A nanobody against a Lar family restriction alleviation protein

A tryptophan on one of the target's strands was the most distinctive residue of this site, a broad indole among the small polar, aromatic and basic side chains around it. The target was a Lar family restriction alleviation protein, possibly a single domain of it, and the binder was a nanobody of 124 residues.

Target sequence: MKLPVCPDCGLPPEFHWKNYTFGSCSGSLKCPNEHYRVQHSYWAGGKNKARHALEQKWAEAVNKIEVKNG

Starting nanobody: QVQLVESVGGLVQPGDSLRLSCAASGPYSSSTPMAWFRQVPGKEREFVSHIEWGEPPNYADSVEGRFTISRDSAKRTVYLQMNTLAPEDTAAYYCAAVRRSYEGDDEYFEVSSWGQGTLVTVSS

Co-folded model of the target and the binder:
Amino acid sequence: MKLPVCPDCGLPPEFHWKNYTFGSCSGSLKCPNEHYRVQHSYWAGGKNKARHALEQKWAEAVNKIEVKNG
Amino acid sequence: QVQLVESVGGLVQPGDSLRLSCAASGPYSSSTPMAWFRQVPGKEREFVSHIEWGEPPNYADSVEGRFTISRDSAKRTVYLQMNTLAPEDTAAYYCAAVRRSYEGDDEYFEVSSWGQGTLVTVSS
């Protein structure tokens, strides 16, 4: 899935991942300048689904901003 | 605190099915997120499945398509239907109540209560 760039700075978003106890995990997708950020909680072993959920959330967030601004 | 009791597991052959149940008591509601974990001796507990009201069920990649989590809210019970069992599914299975917790902007799942665990053995 091709991800839209940040509406503010034009840079592509970057994934960030963090692990917690018992396989609990958090993922985020944000532009390098942190203008916009989306987040998704998941369990270890589910990273592929979490990646897709974050991509969807990012695309929806950017579309909402562009519709609002357009 | 929610108390959780798993059904008796069992010894089965490869390809068999087995259904686990988890009965909840105490401060439990149909909106309480619930999960199944499993543990092979000498390894950490690993996630198996998660059910939360208003969301599709979630599964570890290793069990997706074979295991199904479900809930009967009237009976305060969560189920794990395990089909096409293989020797690598041999483990102690734990029911858990979970909650969402936060570290700054990061939301994650935290286990609030564990069941006692039940052994499932798939012969080789």

All structures and effects described here came from computation, and none from experiment. Residues were numbered sequentially along each chain, without an antibody numbering scheme.

In the starting model, that tryptophan, Trp43, lay against the binder's framework residues Phe37 and Phe47 and against Val98 and Phe109 of its third hypervariable loop, CDR3. This loop also ran along the target's strands, making backbone hydrogen bonds there and salt bridges to Lys18 and Arg37. Each candidate carried one or more swaps in the binder and was compared with the parent, the best design up to that point.

1. The candidate with Glu107→Thr and Phe109→Asp, both in CDR3, was predicted to be strongly affinity-lowering. In the parent, Glu107 made backbone hydrogen bonds to the target's Ser26, Gln39 and Ser41, while Phe109 bonded through the backbone to Ser24 and lay against Ser41, Tyr42 and Trp43. The candidate could not be placed reliably on the target. A carboxylate was a plausible misfit among aromatic rings, although the two swaps were not separated.

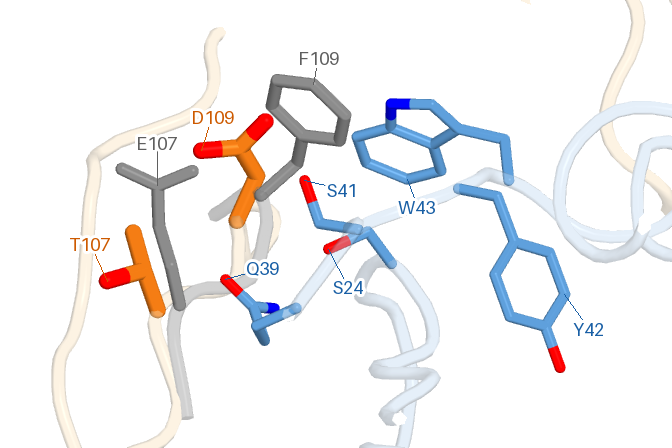
Phe109→Asp and Glu107→Thr near the target's Ser24, Gln39, Ser41, Tyr42 and Trp43, with old side chains in gray, new ones in orange and target residues in blue. Each close-up shows one of several predicted models, with close polar atoms joined by dashes; the text goes by what most predictions agree on, which may be fewer bonds.

2. Asn58→Arg in CDR2 with Tyr108→Asp in CDR3 appeared in the model to compromise binding severely. Asn58 had only grazed the target's Lys49, whereas Tyr108 had rested on its Tyr20. No dependable binding position emerged. Either the loss of the ring or a new positive charge near the lysine could have been responsible, and the parent was kept.

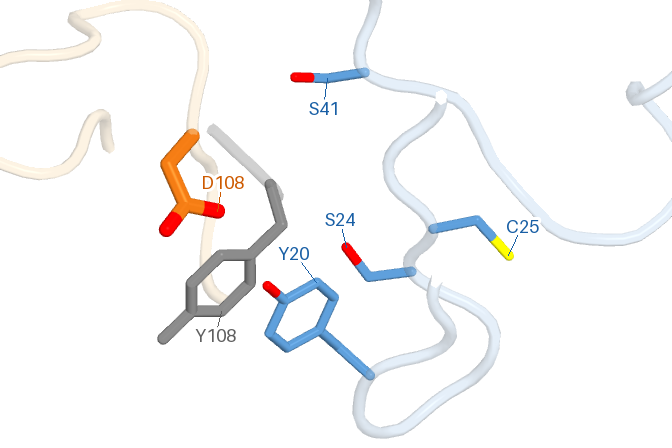
Tyr108→Asp, laid onto the parent's pose, with the target's Tyr20, Ser24, Cys25 and Ser41.

3. With Arg100→Leu and Asp106→Tyr in CDR3, the binder was predicted to bind more strongly than the parent. Position 100 merely brushed the target's Ser41 before and after. Position 106 exchanged a salt bridge with Arg37 for broad packing against His16, Trp17, Lys18, Tyr20 and Ser26. The binder's Asp105 took over the pairing with Arg37 and also reached Lys30, though some neighboring backbone bonds and packing were lost. The tyrosine probably helped by covering strand surface that aspartate could not. Both swaps were carried forward.

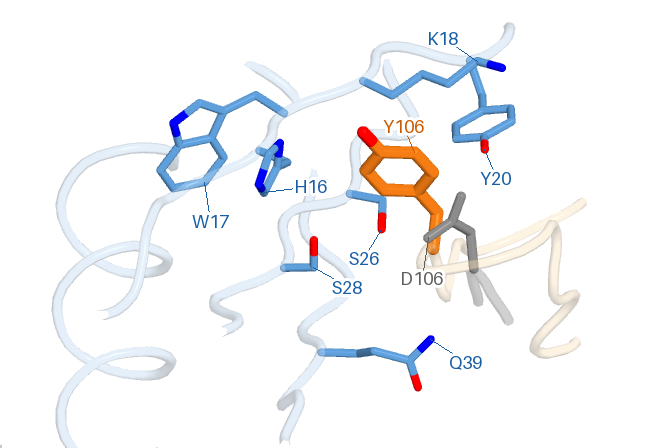
Asp106→Tyr with the target's His16, Trp17, Lys18, Tyr20, Ser26, Ser28 and Gln39.

4. Computationally, the binder carrying Tyr106→Asp and Glu107→Tyr bound less favorably than the parent. Asp106 recovered its salt bridge to the target's Arg37, but the ring's packing disappeared, as did the salt bridges of the binder's Asp105. Tyr107 packed against and hydrogen-bonded to the target's Gln39 and Ser41. Those additions apparently did not repay the loss at 106, and neither swap was retained.

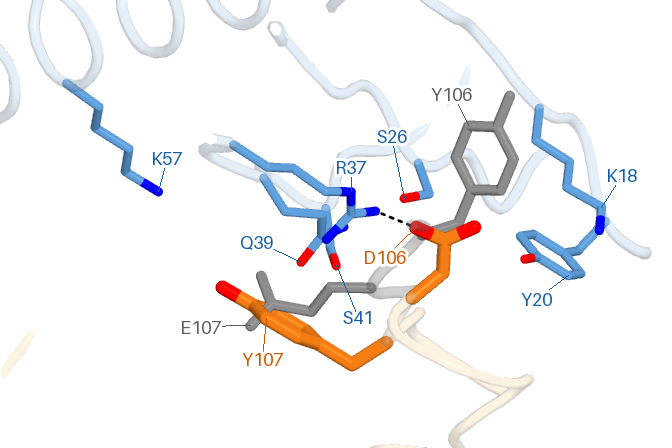
Tyr106→Asp and Glu107→Tyr with the target's Lys18, Tyr20, Ser26, Arg37, Gln39 and Ser41.

5. The candidate with His50→Val in CDR2 and Glu107→Leu was predicted to perform far worse against the target than the parent. His50 had leaned on the target's Trp43, and Glu107 had contacted Gln39 and made a backbone bond to Ser26. With aliphatic side chains at both positions, the model found no convincing complex, leaving the share of each swap unknown.

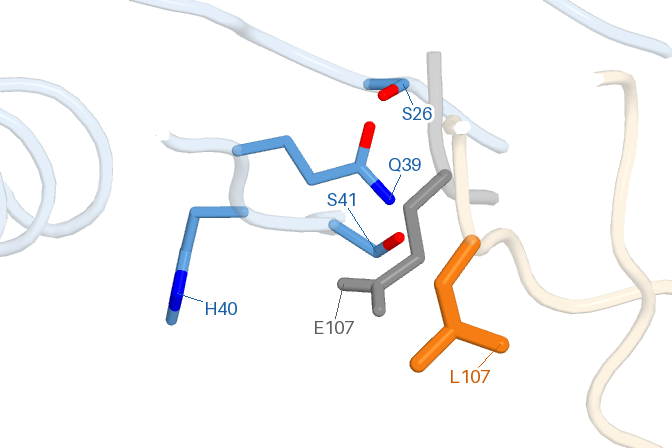
Glu107→Leu with the target's Ser26, Gln39, His40 and Ser41.

6. Phe109→Ile, on its own, was computed to lower affinity sharply. The phenyl ring had lain against the target's Ser41 and Trp43, with a backbone bond to Ser24, and without it the binder had no well-defined placement. Isoleucine was still hydrophobic, so the position seemed to need more than a nonpolar group, most likely the reach and flat face of a ring.

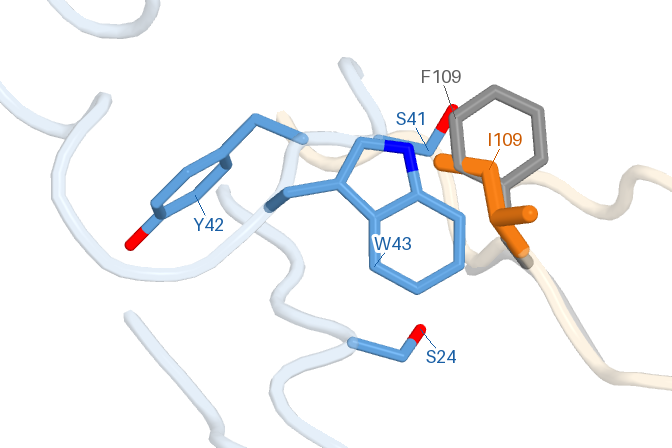
Phe109→Ile, laid onto the parent's pose, with the target's Ser24, Ser41, Tyr42 and Trp43.

7. Together, the CDR3 swaps Glu103→Asp, Glu107→Tyr and Tyr108→Phe appeared to boost predicted binding. The shorter Asp103 kept the salt bridge to the target's Lys18 and the hydrogen bond to Tyr20, and now also packed on that ring. Phe108 stayed against Tyr20 without needing a hydroxyl. Tyr107 extended the backbone bonding from Ser26 to Gln39 and Ser41. Nearby, the binder's Tyr106 left His16 for Gly27 and a hydrogen bond to Ser28, while Asp105 lost Lys30 but regained a backbone bond to Arg37. The loop may have settled more closely along the strands, though no single swap could be credited. This candidate became the parent.

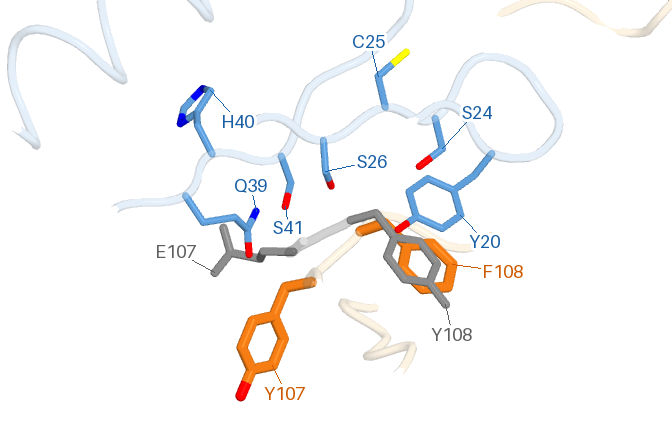
Glu107→Tyr and Tyr108→Phe with the target's Tyr20, Ser24, Ser26, Gln39 and Ser41.

8. With Ser101→Ala in CDR3, the binder was expected to bind about as strongly as the parent. Neither side chain made lasting contact with the target, so the hydroxyl appeared dispensable. The parent kept its serine.

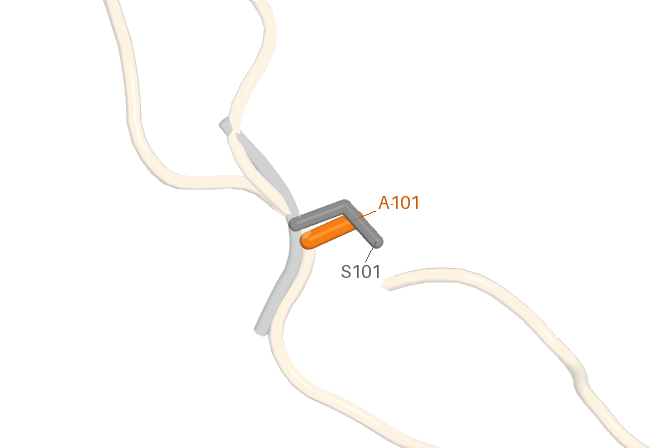
Ser101→Ala, with no target residue close enough to be drawn.

9. In the calculations, the binder carrying Leu100→Phe bound comparably to the parent. The ring packed against the target's Ser41, which leucine had scarcely reached. Added contact with one small polar residue evidently offered little, and leucine stayed.

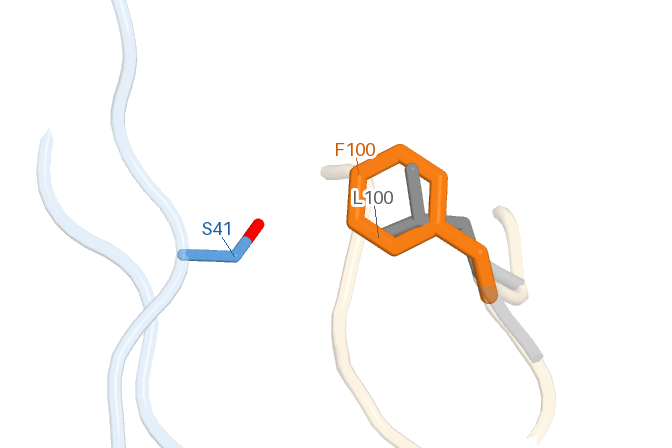
Leu100→Phe with the target's Ser41.

10. The variant with Tyr107→Asn and Phe108→Leu performed far worse than the parent in the prediction. Leu108 still met the target's Tyr20, but Asn107 held no stable contact, and the backbone bonds to Ser26, Gln39 and Ser41 were gone. Asparagine could in principle have made the same main-chain bonds, which suggested that the pair of swaps had displaced the loop.

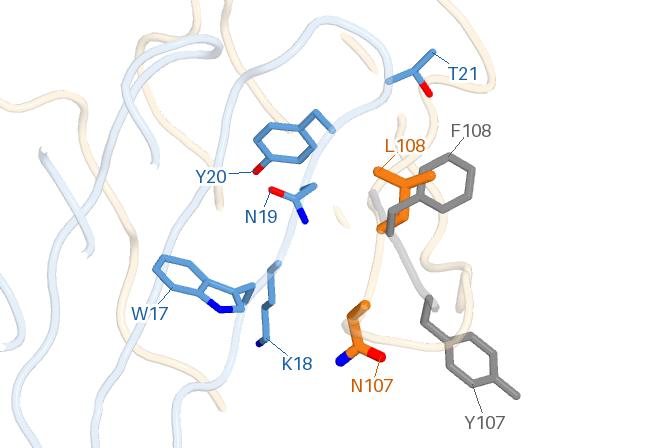
Tyr107→Asn and Phe108→Leu, with the parent laid onto the new pose, near the target's Trp17, Lys18, Asn19, Tyr20 and Thr21.

11. The combination of Asp105→Thr, Phe108→Tyr and Phe109→Leu was predicted to weaken affinity greatly, and it gave no trustworthy complex. It removed the charge that paired with the target's Arg37 and the ring that lay against Ser41, Tyr42 and Trp43. Tyrosine at 108 had served in earlier parents and was the least likely cause. The leucine at 109 recalled candidate 6, although the lost salt bridge may also have counted.

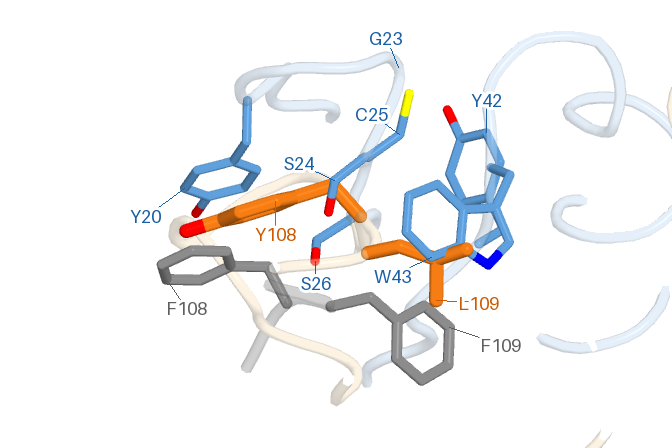
Phe109→Leu and Phe108→Tyr, laid onto the parent's pose, with the target's Tyr20, Ser24, Ser26, Tyr42 and Trp43.

12. Pro33→Ile in CDR1 appeared to strengthen binding in the model. Neither residue touched the target consistently, so the contacts did not explain the gain. An indirect effect on the binder's own loops was possible. The swap was carried into the new parent.

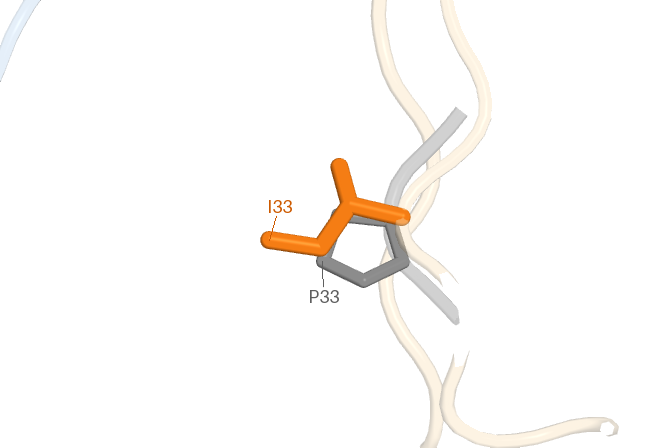
Pro33→Ile, with no target residue close enough to be drawn.

13. With His50→Leu, the binder was predicted to bind more weakly than the parent. The histidine had hydrogen-bonded to the target's Trp43, whereas leucine could only pack against it. The binder's Val98 also lost contact with Trp43, and its Phe109 with Tyr42. The polar imidazole probably helped to seat the indole among its hydrophobic neighbors, and it was retained.

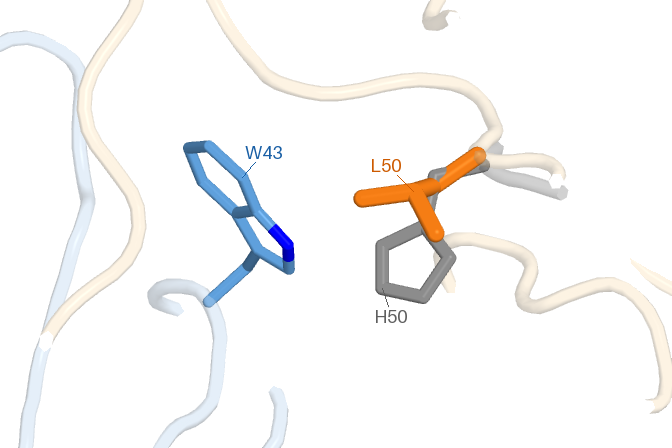
His50→Leu with the target's Trp43.

14. Computationally, the binder carrying Leu100→Tyr, Tyr107→Pro and Phe108→Pro bound far less favorably than the parent and found no reliable position. Leu100 had been marginal, but Tyr107 had supplied backbone bonds to the target's strands and Phe108 had covered its Tyr20. Proline lacks an amide hydrogen and restricts the main chain, so consecutive prolines were a likely obstacle to this pairing.

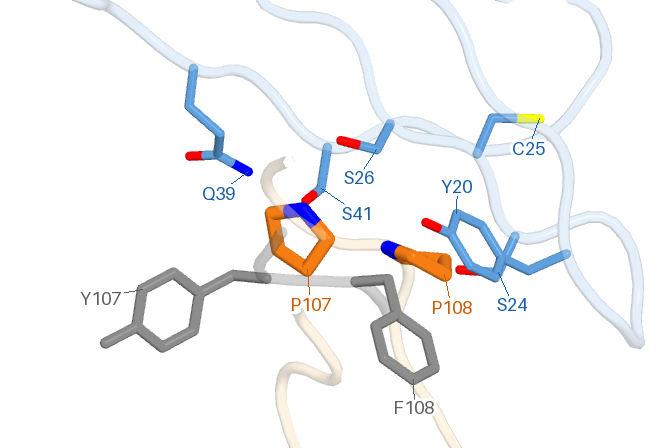
Phe108→Pro and Tyr107→Pro with the target's Tyr20, Ser24, Ser26, Gln39 and Ser41.

15. The variant with Tyr106→Leu, Phe108→Ile and Phe109→Val was expected to perform much worse than the parent. The original rings had covered the target's strands from Lys18 and Tyr20 across to Trp43, and their aliphatic replacements produced no credible complex. The result fitted a need for aromatic side chains, without showing how much each contributed.

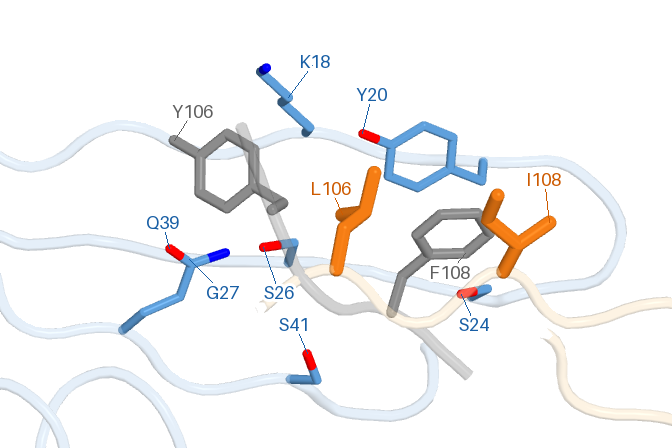
Tyr106→Leu and Phe108→Ile with the target's Lys18, Tyr20, Ser24, Ser26, Gly27, Gln39 and Ser41.

16. Tyr106→Ile alone was computed to be strongly affinity-lowering. The tyrosine had packed against the target's Lys18, Ser26, Gly27, Ser28 and Gln39 and hydrogen-bonded to Ser28. Isoleucine only skimmed Tyr20, Ser26, Arg37 and Gln39, and new packing of the binder's Tyr107 on Gln39 did not compensate. Like aspartate before it, isoleucine seemed too short to span this surface.

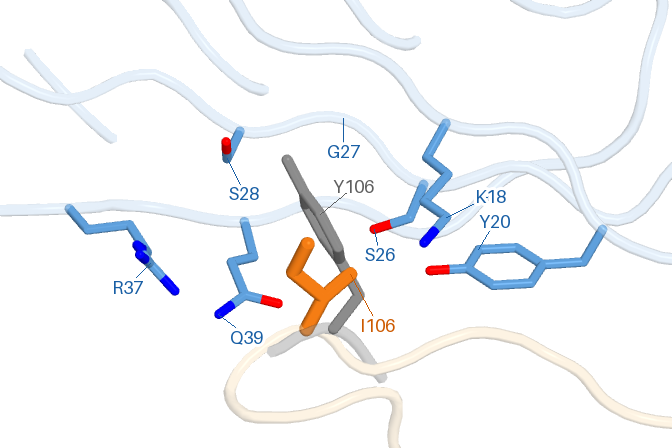
Tyr106→Ile with the target's Lys18, Tyr20, Ser26, Gly27, Ser28, Arg37 and Gln39.

The best design overall was candidate 12, which carried Pro33→Ile, Arg100→Leu, Glu103→Asp, Asp106→Tyr, Glu107→Tyr and Tyr108→Phe. Its interface was modelled with confidence, and it was predicted to bind far better than the starting nanobody.

Final nanobody: QVQLVESVGGLVQPGDSLRLSCAASGPYSSSTIMAWFRQVPGKEREFVSHIEWGEPPNYADSVEGRFTISRDSAKRTVYLQMNTLAPEDTAAYYCAAVRLSYDGDYYFFEVSSWGQGTLVTVSS

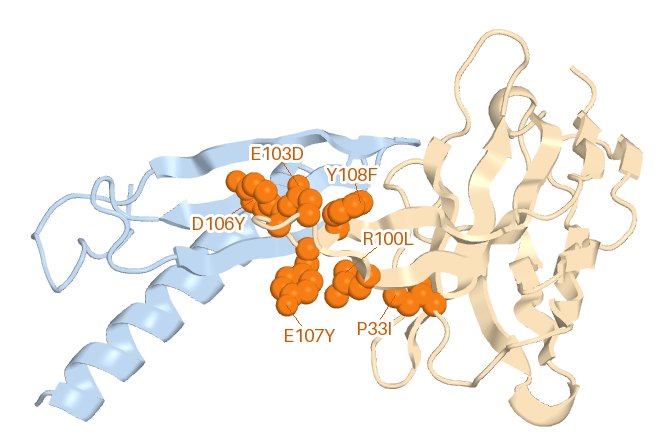
The whole final complex, with the target in pale blue, the binder in pale orange and the side chains that differ from the start as orange spheres.

Against this target, the predictions favored an aromatic stretch of CDR3 laid along the strands. The clearest preferences were for tyrosine at binder position 106, over the target's Ser26 to Ser28, and phenylalanine at 109, beside its Trp43. Position 108 suited phenylalanine or tyrosine against the target's Tyr20, and position 107 needed a backbone free to bond with Ser26, Gln39 and Ser41, as it was with tyrosine, though both were tested only in combinations. The target's Trp43 was best met by a hydrogen-bonding histidine at 50, alongside the binder's Phe37, Phe47 and Val98, while the framework's Arg45 and Trp114 packed on the target's Phe22.

The favored design also set acidic side chains opposite the target's basic ones: Asp103 at Lys18, Asp105 at Arg37, and Asp61 and Glu64 at Lys49. Binder positions 100 and 101 tolerated the single swaps tried, and isoleucine was preferred to proline at 33 for no visible reason. The predictions weighed against aliphatic or acidic replacements for the rings at 106, 108 and 109, against prolines in the strand-pairing segment, and against giving up the histidine beside Trp43.